A glutamate sits on an exposed strand of this target, a DUF6504 family protein from Nonomuraea, with small greasy residues just before it and a lysine and a pair of arginines nearby. Our binder is an antibody Fv set against that patch.

Target sequence: MKVVNQLVAVETEADDDAPYPLGRPTTFTWERPGGKRVYRVREILGSWATSRLWWTDNLPHDAPLDIWHYRLEAQSPQGSGVLVLTLDVARQEWRLTGFED

Starting antibody: VH: EVQLQESGPSLVKPSQTLSLTCSVTGDSNRNSLRSWIRKFPGNKLEYMGYIDYTGYADYHPSLKSRISITRDTSKNQHYLQLSSVTTEDTATYYCANLTLSYWGEGTLVTVSA VL: DIVLTQSPATLSVTPGDSVSLSCRASQSVDDELHWYQQKSHESPRLLIKYASTRASGIPSRFSGSGSGTDFTLSINSVETEDFGMYFCQQQYDDTYTFGGGTKLEIK

Folding the sequences together gives this model.
């Protein structure tokens, strides 16, 4: 797993059967050499949440502390791969944080 | 849930710039992607392009010379500008998300002298 | 551009009939082929994503099949609310091309 840290645009859809906080990720963009690519999420292989301390990030005392992680298989016209997206629930920010060759 | 609504003039003169606004409610995703599509008389649909939350936009090659898509994330709005319009740009214009899983109501824009 | 050719242009049927709509791509789009319904005076609605997966809330009488270049939308026992236009659309490349549509109308 290669580690990265890139803000990414992510589309989601409602998923009645899963407790995803901003819905199921379906599509994201990733800046690669040669330009930005659109990736379609084919399968969520796993998801988990971690928690951070509210005072380390200057968040309000009542802010959600969850960081959700999604290990997923995604596809573009140039190929497919396994990637990790994270959602910072308090900031409502998506990041690409890992990928496998 | 997520709702999109197009607004703007319904009549535009040839050679002018068509300008539309899409307002989005019910979407808490700040990293969202937004798009524009149009439907011509005769039921032909054409994807026009998208914009991401950073302001990066990508356009259908046939429109690149005269299209601009912009957004104001704080208002949860995105905008279409299409320059040098002709009567062939008469269409119903829709805003949507990137994957076209939800669409606005559409607004008819007529280009006529 | 990837061209999508839909056939037939028009289908005239009686409620209760079962029908199939065809979409052919000028090159392979793998399974990145999606189906939309548009009724009169309404916006398009996603029916089938990735060739065969029903979108949320879509009745089981709608189904999709195919991969590569040949795709089919099937409606088992057409209901009166199903009349309207049906479009296929590819998301394989950045042009996001639509087919020309099939009109489903009452006989």
């Amino acid at each position: 797993m290669k580690v990265v840290n890139q803000l990414v645009a992510v589309e989601t859809e409602a998923d009645d059967d899963a407790p995803y906080p901003l819905g199921r990720p379906t599509t994201f963009t990733w800046e690669r050499p040669g330009g930005k690519r659109v990736y379609r999420v084919r399968e969520i292989l796993g998801s988990w949440a971690t928690s951070r301390l509210w005072w380390t990030d200057n968040l309000p005392h009542d802010a959600p502390l969850d960081i959700w992680h999604y290990r997923l298989e995604a596809q573009s016209p140039q190929g497919s791969g396994v990637l990790v997206l994270t959602l910072d629930v308090a900031r409502q920010e998506w990041r690409l944080t890992g990928f496998e060759d | 849930e997520v709702q999109l609504q197009e607004s703007g003039p319904s009549l535009v003169k040839p050679s002018q710039t068509l300008s539309l606004t899409c307002s989005v409610t019910g979407d808490s995703n700040r990293n969202s992607l937004r798009s524009w599509i149009r439907k011509f008389p005769g039921n032909k649909l054409e994807y026009m392009g998208y914009i991401d939350y950073t302001g990066y936009a990508d356009y259908h090659p046939s429109l690149k010379s005269r299209i601009s898509i912009t957004r104001d994330t704080s208002k949860n709005q995105h905008y279409l500008q299409l320059s040098s319009v002709t009567t062939e740009d008469t269409a119903t214009y829709y805003c949507a998300n990137l994957t076209l899983s939800y669409w606005g109501e559409g607004t008819l824009v007529t280009v006529s002298a | 551009d990837i061209v999508l050719t839909q056939s037939p242009a028009t289908l005239s049927v009686t409620p209760g009939d079962s029908v199939s709509l065809s979409c052919r791509a000028s090159q392979s789009v793998d399974d990145e082929l999606h189906w939309y319904q548009q009724k009169s005076h309404e916006s398009p609605r996603l029916l089938i994503k990735y060739a065969s997966t029903r979108a949320s809330g879509i009745p089981s009488r709608f189904s999709g099949s195919g991969s590569g270049t040949d795709f089919t939308l099937s409606i088992n026992s057409v209901e009166t609310e199903d009349f309207g236009m049906y479009f296929c659309q590819q998301q394989y490349d950045d042009t996001y091309t639509f087919g020309g549509g099939t009109k489903l109308e009452i006989k």

Every structure and binding verdict here comes from computation, and none from measurement. Numbering runs sequentially along each chain, not by an antibody scheme. Antibody residues are marked heavy or light; all others are the target's.

That glutamate is Glu11, and at the start heavy Asn97, Leu98 and Thr99 in CDR-H3 hydrogen-bond to it. CDR-H1 lies along the target's Val8 to Glu11, CDR-H2 reaches Lys36, and acidic residues in CDR-L1 pair with Arg40 and Arg42.

## Mutant 1: heavy 98 and 99

The variant with heavy Leu98His and Thr99Gln is predicted to lose affinity. Both original residues hold the target's Glu11 through their backbones, and the threonine adds a side-chain hydrogen bond and touches Thr27. The mutant has no reliable modelled placement, so we can't see which swap disturbs this arrangement.

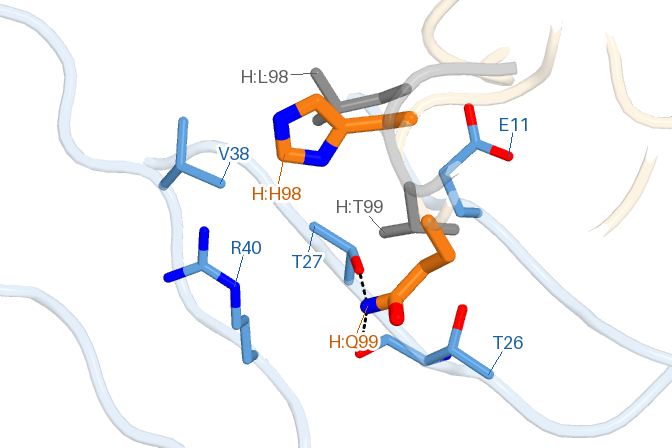
Heavy Leu98His and Thr99Gln near Glu11, Thr26 and Thr27, with old side chains gray, new ones orange and target residues blue. The close-ups each come from a single predicted structure, whose polar contacts are dashed; the text follows the consensus of the predictions, so the two can differ.

## Mutant 2: heavy 32 and 33

Next come heavy Ser32Gly and Leu33Phe in CDR-H1; binding rises, per the model. The leucine rests against the target's Ala9, Val10 and Glu11. Phenylalanine covers those and extends to Phe28 and Thr29, while heavy 32 stays marginal. Heavy Asn31 also trades its bonds to Val8 and Val10 for one to Gln92's backbone. The broader ring plausibly fills the surface better, though the swaps aren't separated. Both enter the running best.

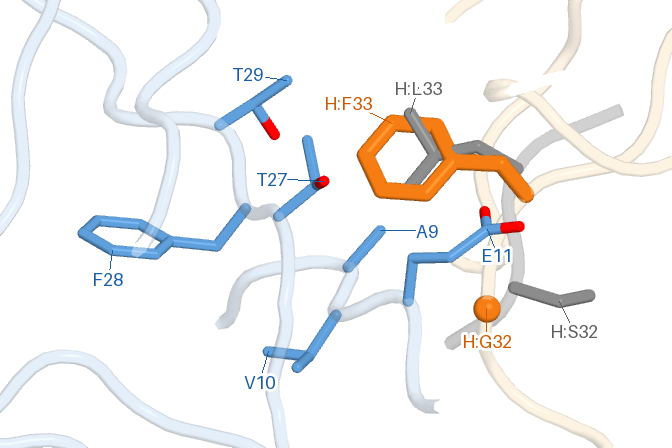
Heavy Ser32Gly and Leu33Phe with the target's Ala9 to Glu11 and Thr27 to Thr29.

## Mutant 3: heavy 32 and 97

With heavy Gly32Glu and Asn97Leu installed, the antibody is expected to be a far inferior binder. The glycine only grazes the target, but the asparagine hydrogen-bonds to Glu11, which a leucine side chain cannot do. Leaving a carboxylate beside grease may be costly, although no dependable structure emerges to confirm it.

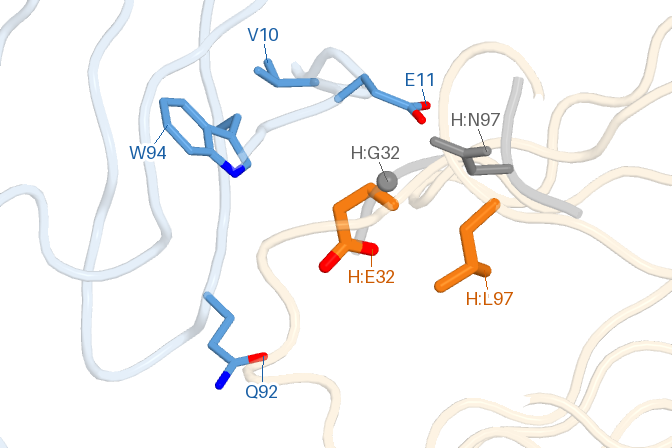
Heavy Gly32Glu and Asn97Leu laid onto the earlier design's pose, near the target's Val10, Glu11 and Trp94.

## Mutant 4: heavy 52 and 99

Heavy Asp52Trp with Thr99Asn seems, in the prediction, to hurt binding badly. The aspartate, in CDR-H2, touches the target's Ala9 and forms a salt bridge with Lys36; the threonine bonds to Glu11. Tryptophan removes the charge and adds considerable bulk, making it a reasonable suspect, but the mutant's position on the target is uncertain.

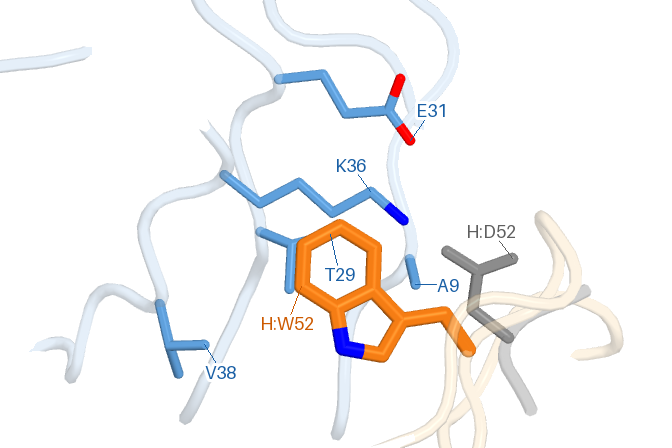
Heavy Asp52Trp near the target's Ala9, Thr29 and Lys36.

## Mutant 5: heavy 53 and 99

Set against the running best, heavy Tyr53Phe with Thr99Gly is a roughly equivalent binder in the model. Phenylalanine covers the target's Leu7, Val8 and Ala9 just as tyrosine does, and glycine bonds to Glu11 through its backbone. Neither lost hydroxyl looks essential here. The running best stays as it is.

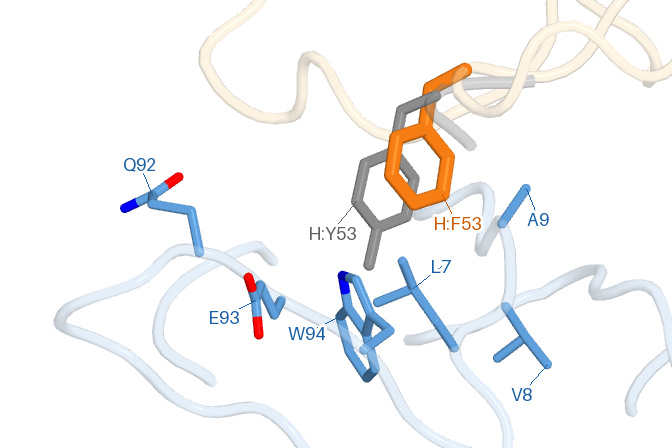
Heavy Tyr53Phe beside the target's Leu7, Val8 and Ala9.

## Mutant 6: heavy 29 and 32

The heavy Asn29Ser and Gly32Asp variant keeps about the same predicted affinity. The asparagine bonds to the target's Val10 backbone and Trp94 and leans on Leu22, whereas serine merely brushes Gln92. The aspartate hardly reaches Val10. The contacts don't explain why losing so much costs so little. Neither swap is kept.

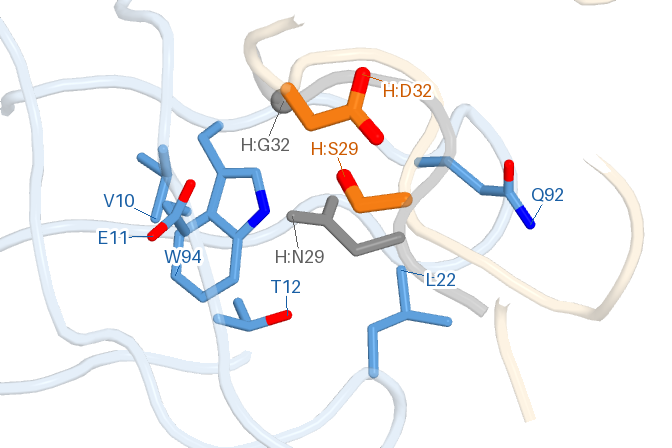
Heavy Asn29Ser and Gly32Asp near the target's Val10, Leu22, Gln92 and Trp94.

## Mutant 7: heavy 28 and 52

Try heavy Ser28Asp with Asp52Tyr, and modelled binding drops sharply. The serine sits at the fringe, near the target's Leu22 and Gln92, while the aspartate is again the partner of Lys36. No trustworthy complex results, but this echoes mutant 4, where an aromatic ring also displaces that small acid.

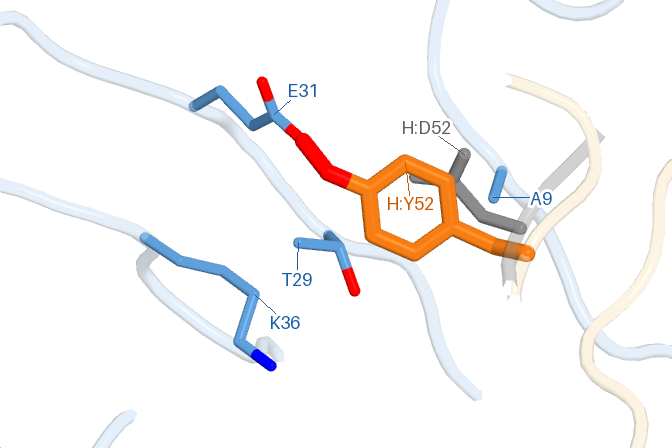
Heavy Asp52Tyr near the target's Ala9 and Lys36.

## Mutant 8: heavy 28 and 99

With heavy Ser28Lys and Thr99Gln in place, the antibody should be a superior binder, by prediction. The lysine, like the serine, only skims the target's Leu22 and Gln92. The glutamine holds Glu11 through its backbone, while its longer polar side chain can reach across to hydrogen-bond with Thr26 and Thr27. That added reach is the likelier explanation, and it casts suspicion on the histidine in mutant 1. Both swaps carry forward.

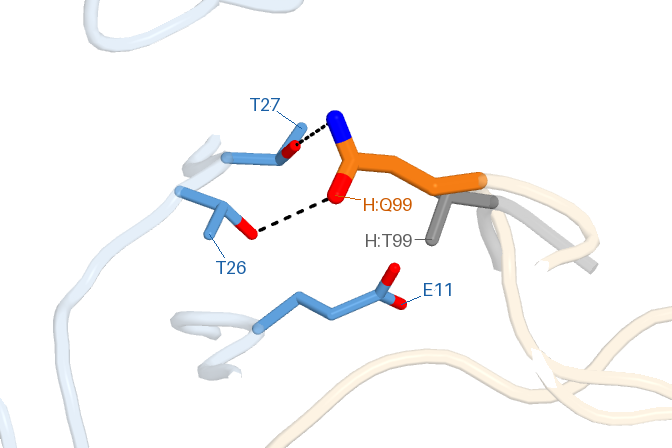
Heavy Thr99Gln with the target's Glu11, Thr26 and Thr27.

## Mutant 9: heavy 53 and light 32

Heavy Tyr53Glu plus light Glu32Asp looks very damaging to computed binding. The tyrosine, now only just touching the target's Ala9, gives way to a charge beside a nonpolar stretch. The CDR-L1 glutamate bridges to Arg40 and Arg42, which a shorter acid may struggle to reach. Either could matter; the model can't place this mutant with any certainty.

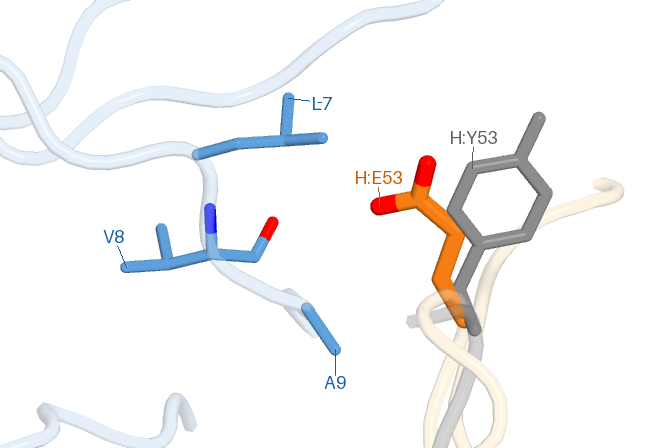
Heavy Tyr53Glu beside the target's Leu7, Val8 and Ala9.

## Mutant 10: heavy 31 and 56

Compared with the running best, heavy Asn31Lys with Tyr56Phe is a weaker predicted binder. The asparagine bonds to the target's Gln92 backbone; lysine bonds to Arg91's backbone instead and lies against Gln92. The ring at heavy 56 still meets Lys36, but neighboring heavy Thr54 lets go of Leu7 and Lys36. That loosening, or a positive charge near Arg91, may account for the decline.

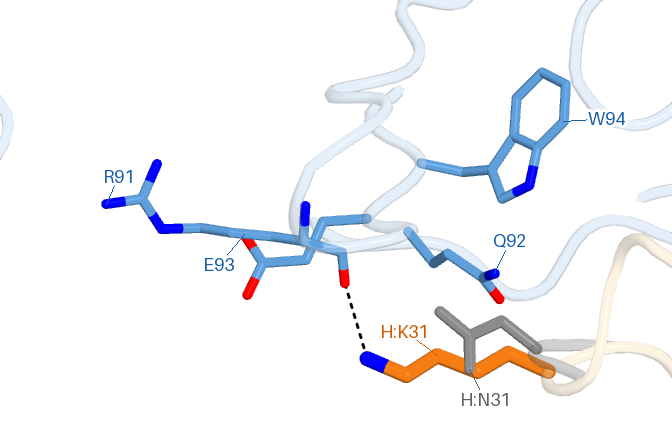
Heavy Asn31Lys near the target's Arg91, Gln92 and Trp94.

## Mutant 11: heavy 29 and 52

The heavy Asn29Ile and Asp52Tyr variant loses a great deal of predicted affinity, and has no convincing bound structure. Isoleucine can't reproduce the asparagine's hydrogen bonds to the target's Val10, Thr12 and Trp94, but mutant 6 tolerates serine there. Suspicion falls more on heavy 52, where every aromatic replacement for the Lys36 partner accompanies a steep fall.

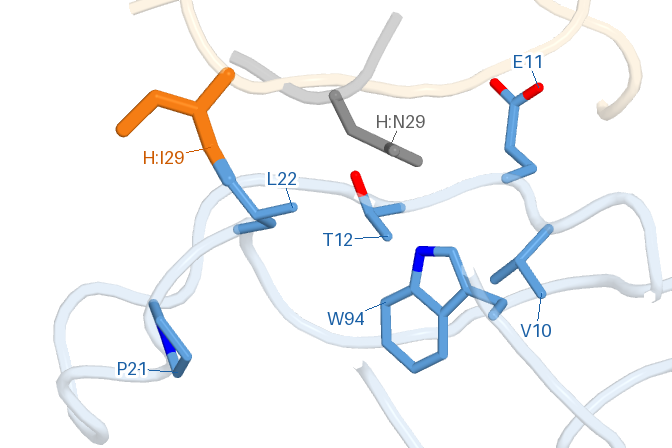
Heavy Asn29Ile among the target's Val10, Thr12, Leu22 and Trp94.

## Mutant 12: heavy 33 and 98

With heavy Phe33Ile and Leu98His, binding drops, per the model. Isoleucine keeps the target's Ala9 and Glu11, adding a backbone bond to the latter, but gives up Val10, Phe28 and Thr29. Histidine retains the backbone bond to Glu11 and presses against it, while heavy Asn97 loses its close fit there. Reduced coverage is a plausible cause, though this histidine also appears in the weaker mutant 1.

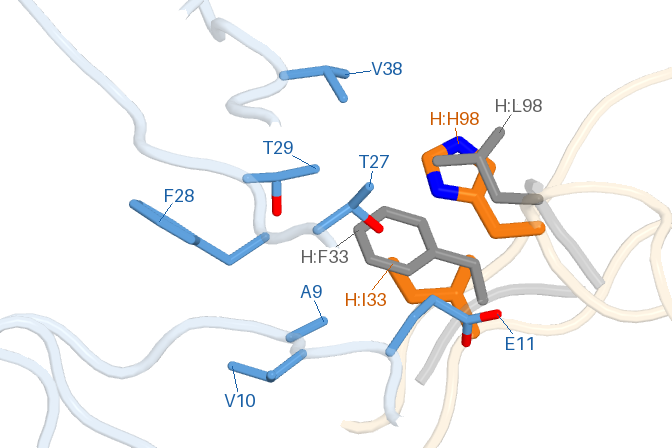
Heavy Phe33Ile and Leu98His near the target's Ala9 to Glu11, Phe28 and Thr29.

## Mutant 13: light 32 and 91

Install light Glu32Trp and Gln91Ser, and the antibody is expected to prove a superior binder. Tryptophan gives up the glutamate's salt bridges but lies against the target's Arg40 and spreads onto Gln75, Ser76 and Pro77. Light Asp31 now pairs with Arg40 as well as Arg42, and light Tyr92 meets Pro77. In CDR-L3, the glutamine scarcely reaches Arg40 and serine makes no lasting contact. Flat aromatic faces suit arginine and proline, which may explain the gain. Both swaps join the running best.

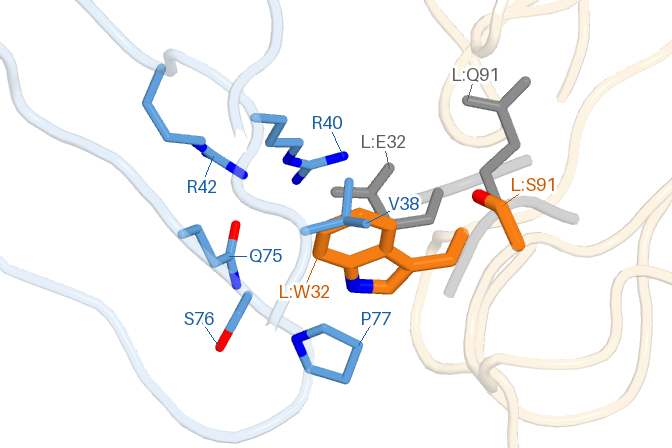
Light Glu32Trp and Gln91Ser near the target's Arg40, Arg42 and Gln75 to Pro77.

## Mutant 14: heavy 99 and light 50

Heavy Gln99Thr with light Tyr50Leu seems to hurt modelled binding severely. Threonine engages the target's Glu11 but loses Thr26 and Thr27. In CDR-L2, the tyrosine rests on Arg40, whereas leucine finds no stable partner, and light Asp31 loses its bridge to that arginine too. Both chains give up contacts, so the blame may be shared.

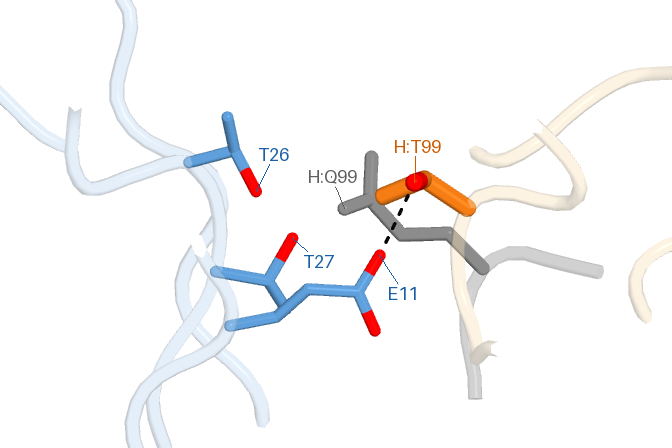
Heavy Gln99Thr with the target's Glu11, Thr26 and Thr27.

## Mutant 15: heavy 33 and light 32

Next to the running best, heavy Phe33Arg with light Trp32Gly is a much weaker binder in the prediction. Arginine hydrogen-bonds to the target's Thr29, and through its backbone to Glu11, but leaves Val10 and Phe28. Glycine abandons the surface from Arg40 to Pro77. Heavy Asn97 also releases Glu11, and Lys36 switches from heavy Asp52 to heavy Asp58. The new polar contacts apparently can't make up for the missing rings.

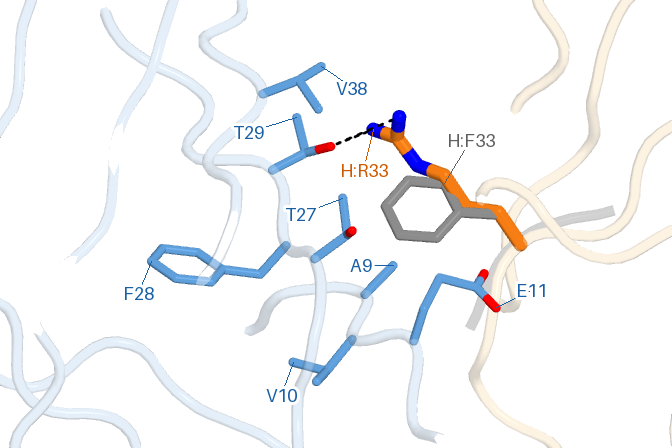
Heavy Phe33Arg near the target's Ala9 to Glu11, Phe28 and Thr29.

## Mutant 16: heavy 53 and light 32

The variant with heavy Tyr53Phe and light Trp32Glu suffers a large loss of predicted affinity. Phenylalanine keeps the target's Ala9 but slips off Leu7 and Val8. The restored glutamate neither covers the tryptophan's patch nor recovers its old salt bridges, and light Asp31 loses Arg42. Since heavy Tyr53Phe is tolerated in mutant 5, removing the tryptophan is the likelier cause.

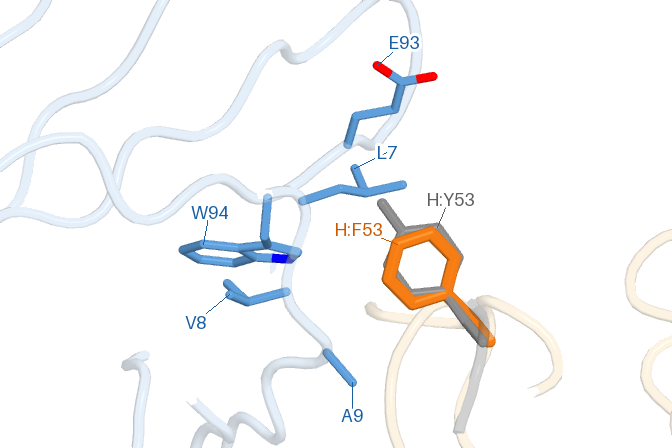
Heavy Tyr53Phe beside the target's Leu7, Val8 and Ala9.

## What this target wants

The best design overall is mutant 13, predicted to bind far better than the start, with a confidently modelled interface. It carries heavy Ser28Lys, Ser32Gly, Leu33Phe and Thr99Gln, plus light Glu32Trp and Gln91Ser.

Final antibody: VH: EVQLQESGPSLVKPSQTLSLTCSVTGDKNRNGFRSWIRKFPGNKLEYMGYIDYTGYADYHPSLKSRISITRDTSKNQHYLQLSSVTTEDTATYYCANLQLSYWGEGTLVTVSA VL: DIVLTQSPATLSVTPGDSVSLSCRASQSVDDWLHWYQQKSHESPRLLIKYASTRASGIPSRFSGSGSGTDFTLSINSVETEDFGMYFCQQSYDDTYTFGGGTKLEIK

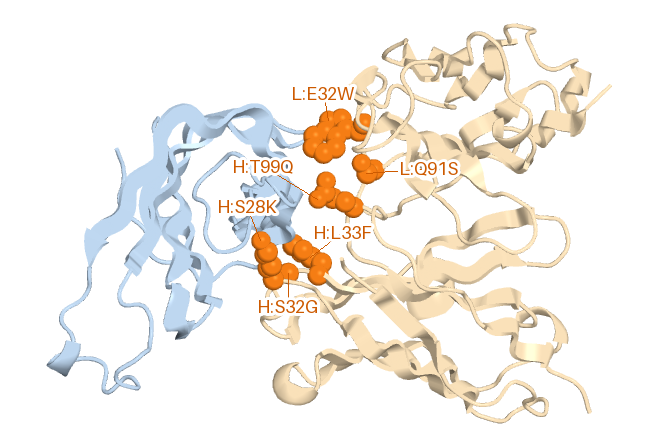
The whole final complex, with the target pale blue, the antibody pale orange and side chains that differ from the start as orange spheres.

The predictions favor a polar grip on the target's Glu11, flanked by aromatic rings. The grip comes from heavy Asn97 and the backbones of heavy 98 and 99, with glutamine at heavy 99 reaching Thr26 and Thr27. Phenylalanine at heavy 33 spans Ala9 to Glu11, Phe28 and Thr29, and a ring at heavy 53 covers Leu7 to Ala9. Tryptophan at light 32 and tyrosine at light 50 meet Arg40, the former extending to Pro77. Small acids at heavy 52 and light 31 answer Lys36 and the arginines, while heavy Asn31 bonds to the target's backbone.

The same predictions argue against bulky rings at heavy 52, leucine at heavy 97, histidine at heavy 98, lysine at heavy 31, an acid at heavy 53, and giving up the rings at heavy 33, light 32 or light 50. Because the swaps come in pairs, each preference remains an inference.